# Shaping a Nanobody Loop Against a PqqD Family Protein

The target is a PqqD family protein from Mycoplasmatota, and the sequence used here may be only one domain of it. The best-known PqqD proteins help make the cofactor PQQ by holding a precursor peptide for the enzymes that modify it. The binder is a nanobody, a single-domain antibody fragment of 122 residues. Every structure and every effect on binding described here is computed from models, and none has been tested in the laboratory.

Target sequence: MRIKEGYILKDVANQYVVVPIGNEAINFNGMLRLNKTAKLLFEALLEEQEIEDLILLLKENYDISEEDALRDVKDFLTVLESKNILL

Starting nanobody: EVQLQASGGGFVQPGGSLRLSCAASGATFPPDSAGWFRQAPGKEREFVSAIRWSGEITHYYADSVKGRFTISRDNSKNTVYLQMNSLRAEDTATYYCAWVWRLSRQVEETYWGQGTQVTVSS

Backbone model:
């Protein structure tokens, strides 16, 4: 799974904002604000990832259980799917 | 897809009143908050007022508009209003509405309306 082309991540004053560009901007006129966890997952998903890769990424960066990491990954992927941002 | 339609701007004398409206379409559930920002020529966009759908304090105002402006909402029309009384020349600006949805603990989504011009001049 991977982020579609046409989404960029900006870091503005410790706020992480995803903005659509090009053809995606025609159909999506909003912006997303991500916390640090979601920013980390978003950046990884700019390249092809499996769920297990994302779980490992969170466990390497935070002191959390595998169960909590799985929940955070699934919650984030659900948001991206609902906005049609994933390939 | 959410779309915001802002209206109610116009030309008014100092001391006059205007009511701005911002109607949202395409939303499937209520937002967490909505609000108004304004931008005068050559200046940065600034916060004017916001309303939250829940919480202990739900109405917010910039110091420059307290006591003169009132934000409100009508859930049946999916609309937020800004009642502007005792208008002054410094209130002249393009007014923008924004609606914010919290999608998860990790992600917020913001939509912006088109601006509506407010001109206060003697």
């Amino acid at each position: 799974m991977r982020i579609k082309e046409g989404y960029i991540l900006k870091d503005v004053a410790n706020q992480y904002v995803v903005v659509p560009i090009g053809n995606e901007a025609i159909n999506f006129n909003g912006m997303l604000r991500l916390n640090k966890t979601a920013k980390l997952l978003f950046e990884a998903l700019l390249e092809e990832q499996e769920i297990e890769d994302l779980i490992l990424l969170l466990k390497e960066n935070y002191d959390i259980s595998e169960e909590d990491a799985l929940r955070d990954v699934k919650d984030f992927l659900t948001v991206l799917e609902s906005k049609n941002i994933l390939l | 897809e959410v779309q915001l339609q802002a209206s109610g701007g116009g030309f008014v004398q100092p001391g006059g009143s205007l009511r701005l409206s911002c109607a949202a379409s395409g939303a499937t559930f209520p937002p967490d908050s909505a609000g108004w920002f304004r931008q005068a020529p050559g200046k940065e966009r600034e916060f004017v007022s916001a309303i939250r759908w829940s919480g202990e304090i739900t109405h917010y105002y910039a110091d420059s508009v307290k006591g003169r402006f009132t934000i409100s909402r009508d859930n049946s029309k999916n609309t937020v209003y800004l009642q502007m009384n005792s208008l002054r020349a410094e209130d002249t600006a393009t007014y923008y509405c924004a609606w914010v949805w919290r999608l998860s603990r990790q992600v917020e989504e913001t939509y912006w309306g088109q601006g509506t011009q407010v001109t206060v001049s003697s």

Residues are numbered sequentially along each chain as shown, not by an antibody scheme.

## The site and the loop that meets it

The site on the target has two main parts. One is a strand, M31 to L34, flanked by loop residues F28, N29, G30 and N35. The other is a helix that offers D72, F76, V79 and K83. The surface is mixed: greasy patches at L32, L34, F76 and V79 sit beside the charges of R33, D72 and K83.

The nanobody meets this site almost entirely with its third variable loop, CDR3. Loop residues Q106, E108 and T110 form hydrogen bonds with the target strand and its edge, backbone to backbone. The side chains between and around them reach the helix and the flanking loop. Outside CDR3, only V2 in the framework makes a listed contact, a backbone hydrogen bond to the target's N29.

## The middle of CDR3: positions 106 to 108

The first design carries the mutation E108P. In the starting nanobody, E108 pairs backbone to backbone with the target's R33, and its side chain packs against R33 and forms a salt bridge with it. The E108P variant's predicted grip on the target is much looser than before, so the starting nanobody remains the current lead. The model gives no trustworthy placement for P108. Proline lacks the backbone N–H that other residues have, which probably disturbs the pairing with the strand.

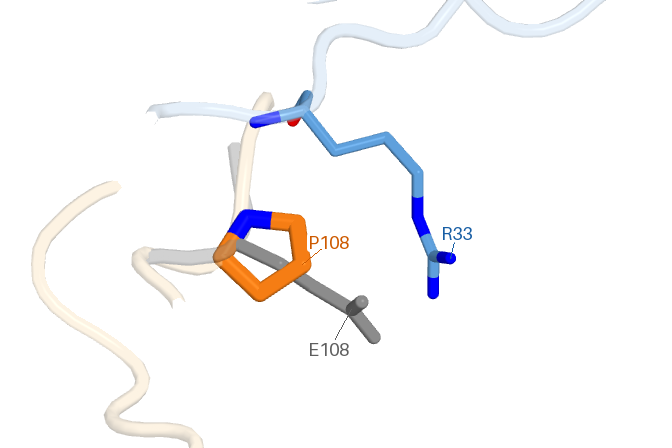
E108P beside the target's R33, with the old side chain in gray, the new one in orange and the target in blue, the variant being laid onto the earlier design's pose. These views use one predicted model apiece and draw its polar contacts as dashes; the text counts only contacts that most of the models share.

The next design is Q106Y. Q106 pairs with the target's N35 through its backbone and packs on it, while its side chain hydrogen-bonds to the backbone of D72 and F76. The Q106Y substitution is predicted to reduce affinity for the target sharply, and the lead is unchanged. Y106 has no reliable modeled position either. Tyrosine is much bulkier than glutamine, and the space between strand and helix may not admit it.

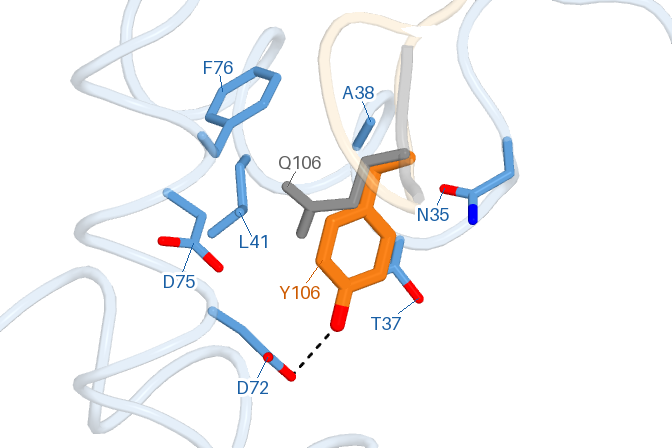
Q106Y among the target residues N35, D72 and F76.

V107L alters the loop's greasy center. V107 packs on L32 and L34 of the target's strand and on F76 and V79 of its helix. With V107L, binding is expected to weaken, and the current lead stays in place. The model does not place L107 with confidence. Leucine is larger than valine and branches farther from the backbone, so its shape may fit this enclosed spot poorly.

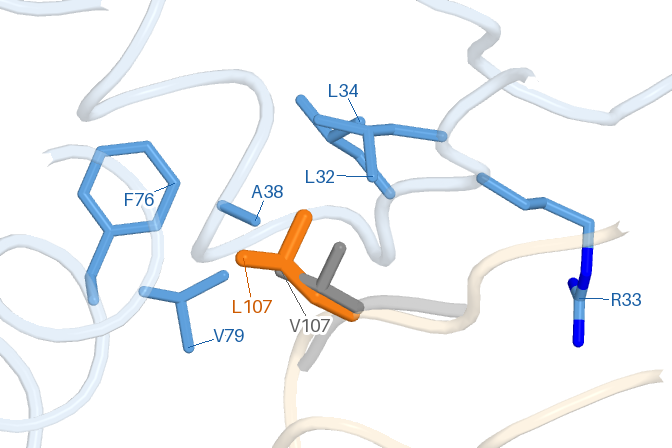
V107L facing the target residues L32, L34, F76 and V79.

Q106V returns to the position beside N35, trading glutamine's polar side chain for a small greasy one. In this model, Q106V appears to leave the binder worse at binding the target, and it is set aside. V106 keeps the backbone pairing with N35 and packs on N35, T37, A38 and F76, but the side-chain hydrogen bonds to the backbone of D72 and F76 are gone. Nearby, the binder's R105 now packs on the target's R71, and E109 no longer packs on K83. Valine's new greasy contacts probably do not make up for the lost polar ones.

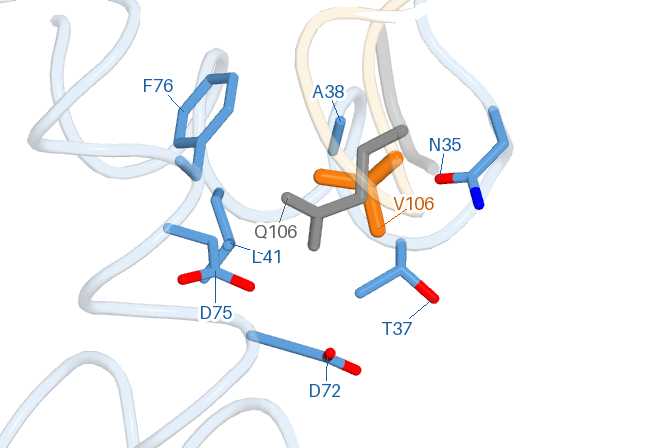
Q106V near the target residues N35, T37, A38 and F76.

V107I tests a different enlargement of the central valine, one that keeps the branch next to the backbone. The residue it replaces touches L32, L34, F76 and V79. Binding with V107I is predicted to hold at about the same level, so the lead does not change. I107 packs on the same four target residues, though E109 loses its packing on K83. Isoleucine resembles valine in shape and greasiness, which likely explains why the site accepts it.

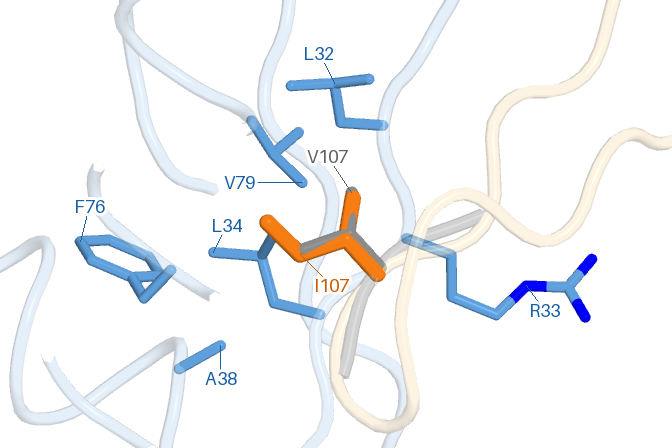
V107I against the target residues L32, L34, F76 and V79.

E108I swaps the acidic partner of the target's R33 for a greasy residue. The E108I change is predicted to be roughly neutral for binding, and the current lead is kept. The salt bridge disappears, but I108 still pairs with R33 through its backbone and still packs on it. Packing along R33's long side chain may offset the lost charge pairing.

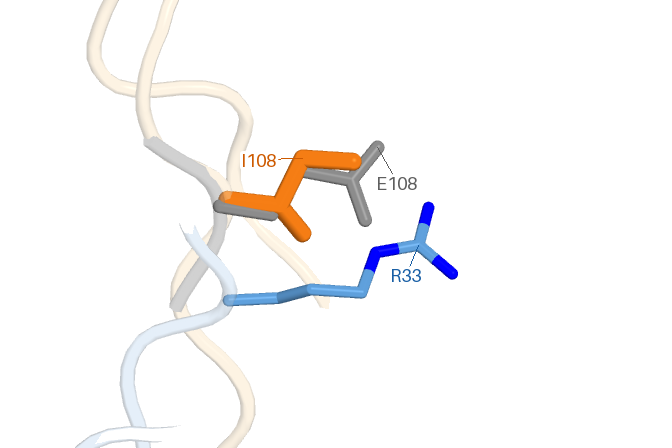
E108I beside the target's R33.

## The approach to the helix: positions 103 to 105

R105N shortens a side chain that has only glancing contact with the target's N35 and D72. The R105N variant's modeled grip on the target is about as tight as before, and the lead stands. N105 makes slight contact with N35 alone. Since the arginine was contributing little here, there was probably little to lose.

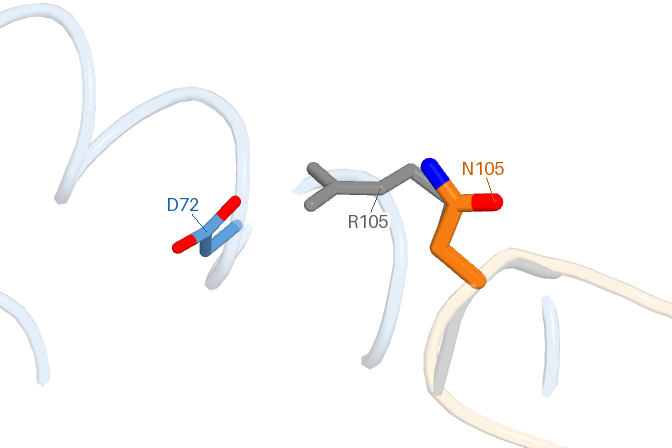
R105N near the target's D72.

S104Y puts a large aromatic ring where a small serine lightly brushes the target's V79. The S104Y substitution is predicted to reduce affinity for the target, so the design is not carried forward. This happens even though Y104 packs on D75, T78 and V79, and Q106 gains packing on D72. The listed contacts do not explain the loss; accommodating so bulky a side chain may carry a cost they don't show.

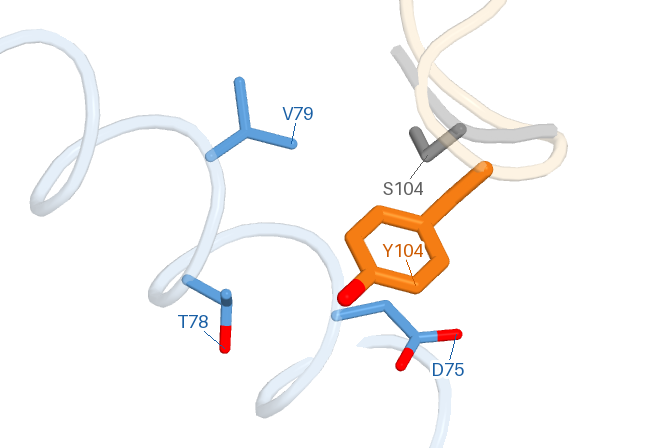
S104Y with the target residues D75, T78 and V79.

L103P changes a leucine that packs on V79 and K83 of the target's helix. With L103P, binding is predicted to hold steady, and the current lead remains. P103 keeps the contact with V79 but not the one with K83, while the binder's Y111 gains a hydrogen bond to K83. That new bond may balance the lost packing. Unlike position 108, this one has no listed backbone bond to the target for proline to disturb.

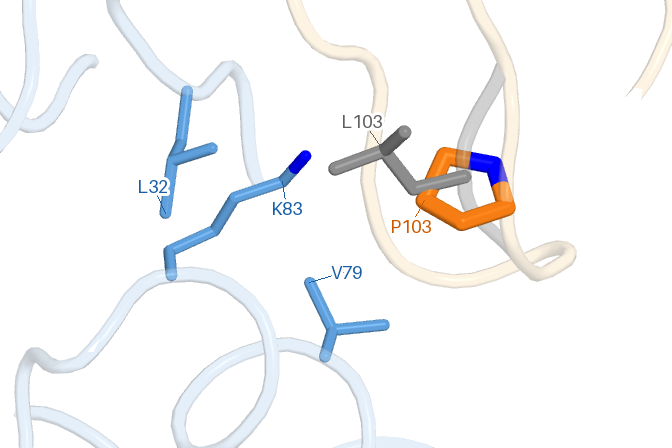
L103P near the target residues V79 and K83.

R105K keeps the positive charge at position 105 but changes the side chain that carries it, again starting from an arginine with only slight contact to N35 and D72. In this model, R105K appears to leave the binder no better or worse at binding the target, and the lead is unchanged. K105 does form a salt bridge with D72. A charge pair at the rim of an interface often gains little, because both partners must give up water to form it, and that may be the case here.

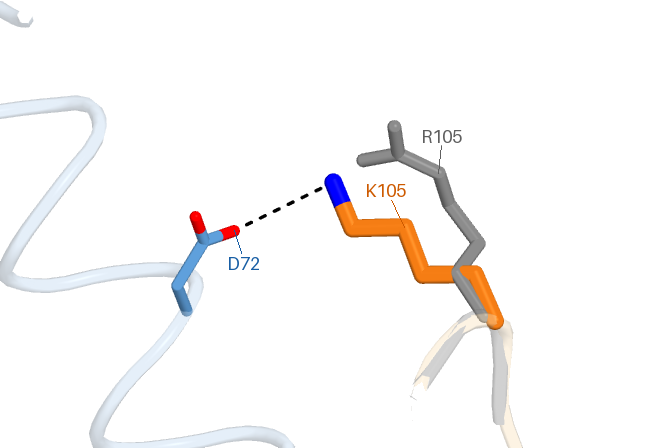
R105K beside the target's D72.

## Along the target strand: positions 108 and 110, with 104 revisited

E108G removes the side chain that packs on the target's R33 and forms a salt bridge with it. Binding with E108G is predicted to worsen, and the current lead stays. G108 retains only the backbone pairing with R33. Q106 gains packing on D72 and W112 on M31, while E109 loses its packing on K83. With no side chain, glycine cannot cover R33, and its flexibility may also loosen the loop.

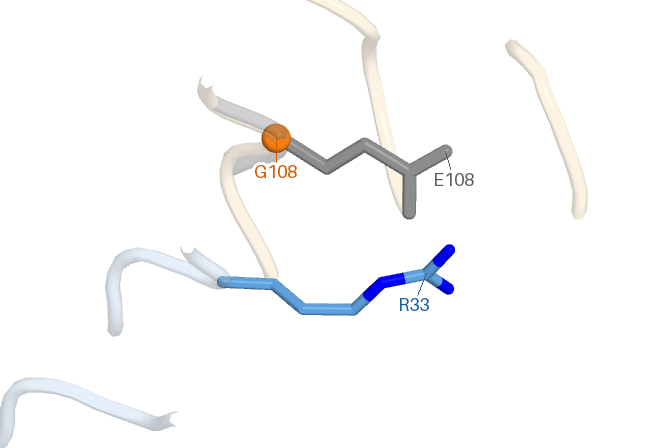
E108G beside the target's R33.

T110Y enlarges a residue whose only listed contact is a backbone-to-backbone hydrogen bond with the target's M31. The T110Y change is predicted to help binding, and this design becomes the current lead. Y110 keeps the backbone bond and adds packing on M31 and R33, at the price of E109's packing on K83. The larger side chain probably helps by covering strand surface that threonine left open.

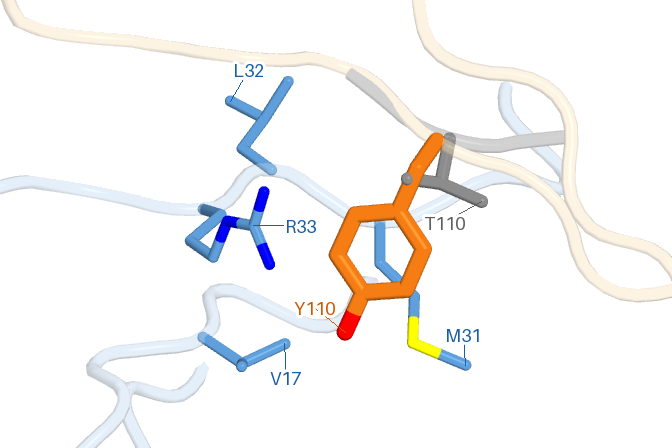
T110Y over the target residues M31 and R33.

S104G, built on the new lead with Y110, trims serine to glycine at the spot that barely meets V79. The S104G variant's predicted grip on the target is about the same as before, and the lead does not change. G104 makes no steady contact with the target. The serine side chain was contributing little, so its removal plausibly costs little.

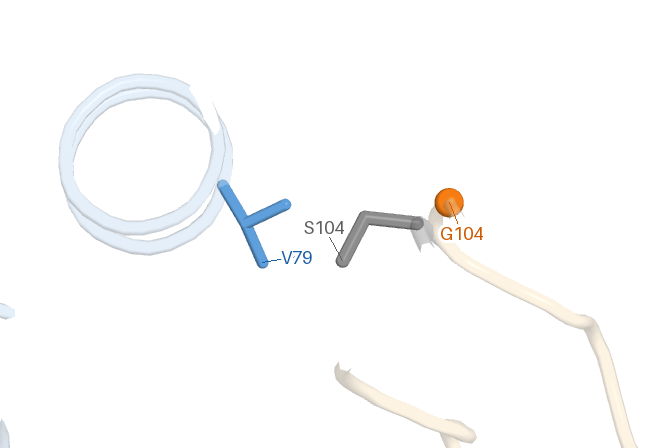
S104G near the target's V79.

Y110I replaces the lead's tyrosine with a smaller, branched, fully greasy residue. Y110 pairs with M31 through its backbone and packs on M31 and R33. The Y110I substitution is predicted to enhance affinity for the target, and the design with I110 is the new current lead. The listed contacts are the same as before, so they do not account for the gain. Isoleucine's compact, nonpolar side chain may simply suit this stretch of strand better.

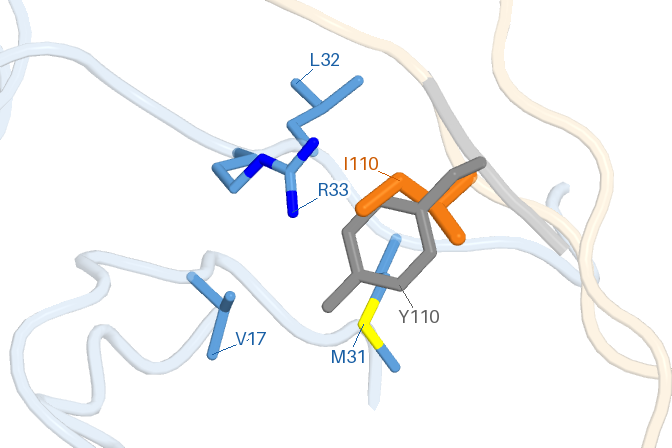
Y110I over the target residues M31 and R33.

## Between strand and helix again: positions 106 and 108

Q106D places an acid where the glutamine pairs with N35, packs on N35 and F76, and hydrogen-bonds through its side chain to the backbone of D72 and F76. With Q106D, binding is expected to stay about level, and the lead is retained. D106 keeps the backbone pairing and the packing on N35 and gains a further hydrogen bond to N35, but it loses the bonds to D72 and F76 and sits close to D72, which has the same negative charge. The new bond may roughly balance those drawbacks.

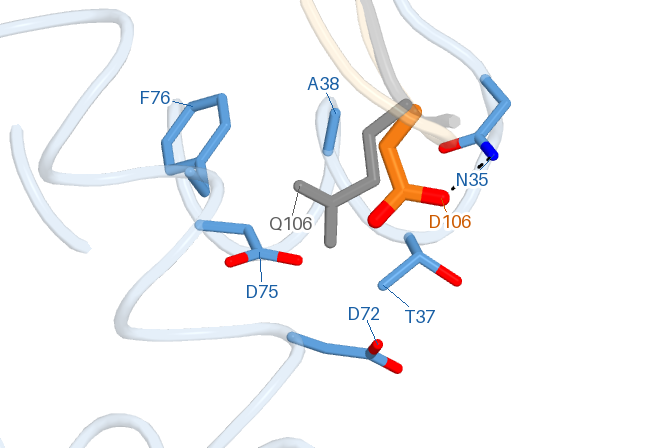
Q106D near the target residues N35, D72 and F76.

E108I appears again, now in a loop that carries I110. As before, E108 pairs with R33 through its backbone, packs on it and forms a salt bridge with it. In this model, E108I appears to leave the binder no better or worse at binding the target, so the current lead holds. I108 keeps the backbone pairing and the packing, while the neighboring I110 loses its own packing on R33. Packing again seems able to stand in for charge at this position.

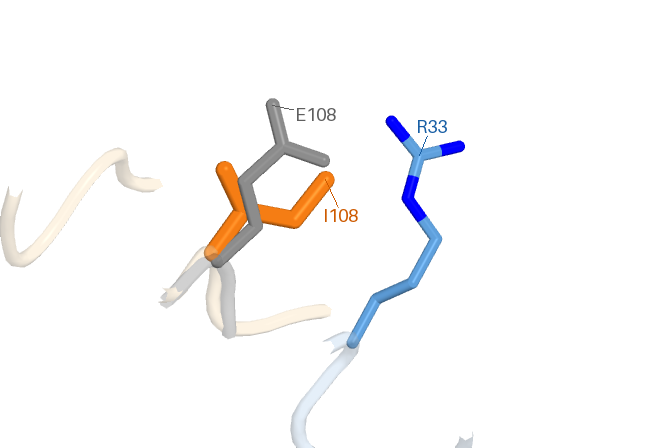
E108I beside the target's R33, in the loop that carries I110.

## Facing F28, L32 and K83: position 109

E109V removes an acid that packs on the target's F28 and L32 and forms a salt bridge with K83. Binding with E109V is predicted to improve, and the design with V109 and I110 becomes the current lead. V109 still packs on F28 and L32, but the salt bridge is gone. A greasy side chain probably suits these two greasy neighbors better than a charged one, by enough to outweigh the lost pairing.

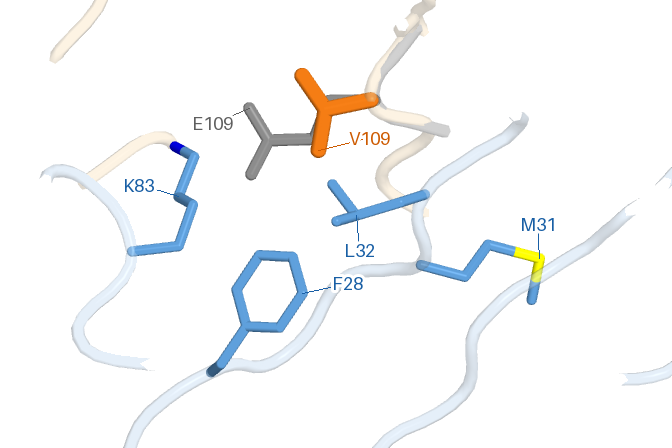
E109V facing the target residues F28, L32 and K83.

V109I makes the new valine one carbon larger, from a residue that packs on F28 and L32. The V109I change is predicted to be about neutral for binding, and V109 is kept. I109 holds both contacts and adds packing on K83, but the binder's Y111 loses its packing on F28. The gain and the loss may cancel out.

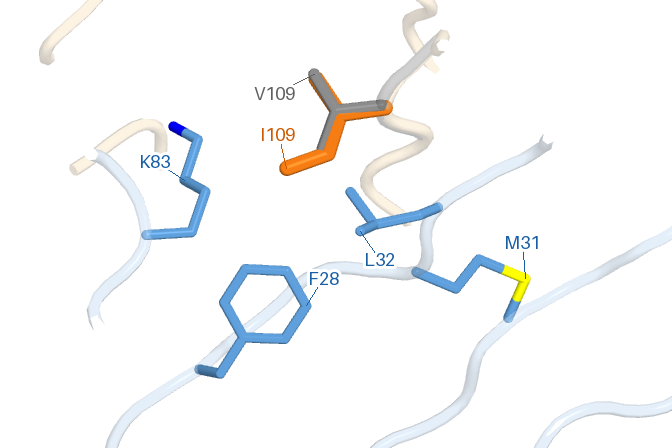
V109I facing the target residues F28, L32 and K83.

## Beside D72 and F76: position 106 once more

Q106I tries a larger greasy side chain in place of the glutamine, which in this lead pairs with N35, packs on N35 and D72, and hydrogen-bonds through its side chain to the backbone of D72 and F76. The Q106I variant's modeled grip on the target is neither clearly tighter nor looser than before, and the current lead is not replaced. I106 keeps the backbone pairing and packs on N35, T37, A38, D72 and F76, but it gives up the side-chain hydrogen bonds, and V107 loses its packing on V79. Broader packing may make up for the missing polar contacts.

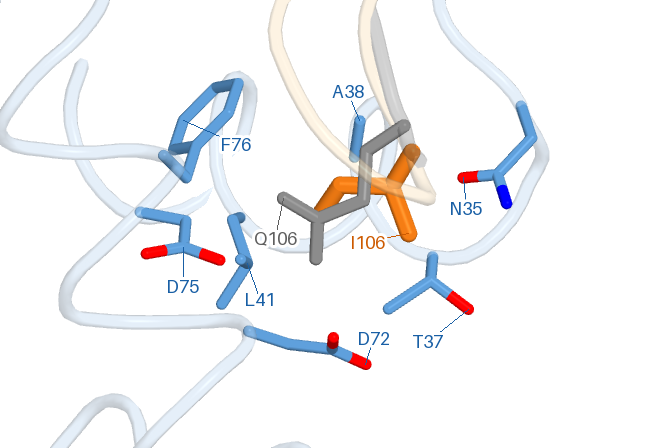
Q106I among the target residues N35, T37, A38, D72 and F76.

## The best design and what this target wants

The best design overall is the one with V109 and I110. It differs from the starting nanobody by E109V + T110I and is predicted to bind far better.

Best design: EVQLQASGGGFVQPGGSLRLSCAASGATFPPDSAGWFRQAPGKEREFVSAIRWSGEITHYYADSVKGRFTISRDNSKNTVYLQMNSLRAEDTATYYCAWVWRLSRQVEVIYWGQGTQVTVSS

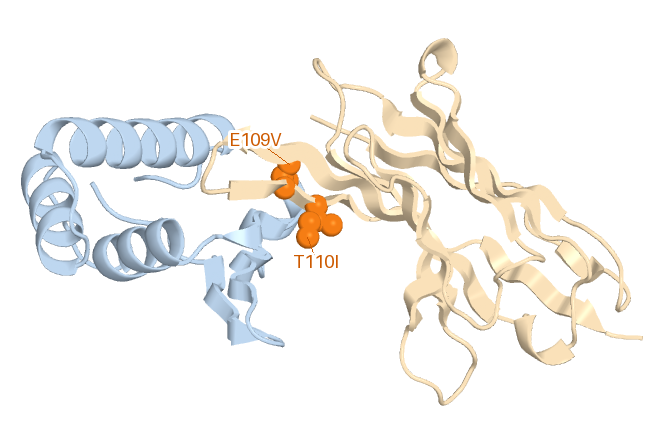
The whole modeled complex, with the target in pale blue, the binder in pale orange and the side chains that differ from the start as orange spheres.

The predictions favor a CDR3 that lies along the target's M31 to N35 stretch, with backbone pairing from positions 106, 108 and 110, and fills the space beside it with well-shaped greasy side chains.

Position 110 carries a clear lesson. A side chain that packs on M31 and R33 is favored over threonine, and isoleucine over tyrosine. At position 109, next to F28 and L32, valine is favored over glutamate even though the salt bridge with K83 is lost; isoleucine does about as well as valine.

Position 107 wants a greasy residue branched close to the backbone. Valine and isoleucine appear interchangeable, while leucine is disfavored. Position 108 needs a side chain that can pack on R33: glutamate and isoleucine perform alike, glycine falls short, and proline is strongly disfavored.

Position 106 is harder to read. Glutamine's hydrogen bonds serve well, but aspartate and isoleucine are predicted to do about as well in later leads. Valine is worse and tyrosine much worse in the starting loop. Because the surrounding loop differs, these results are not a strict ranking.

Toward the helix, position 104 should stay small, since glycine is tolerated and tyrosine is not. Positions 103 and 105 are permissive to the few changes tried, and a salt bridge from 105 to D72 brings no predicted gain by itself.

Overall, the predictions advise against proline where the backbone pairs with the strand, against bulky rings at 104 and 106, and against assuming that a charge pair is worth more than good packing.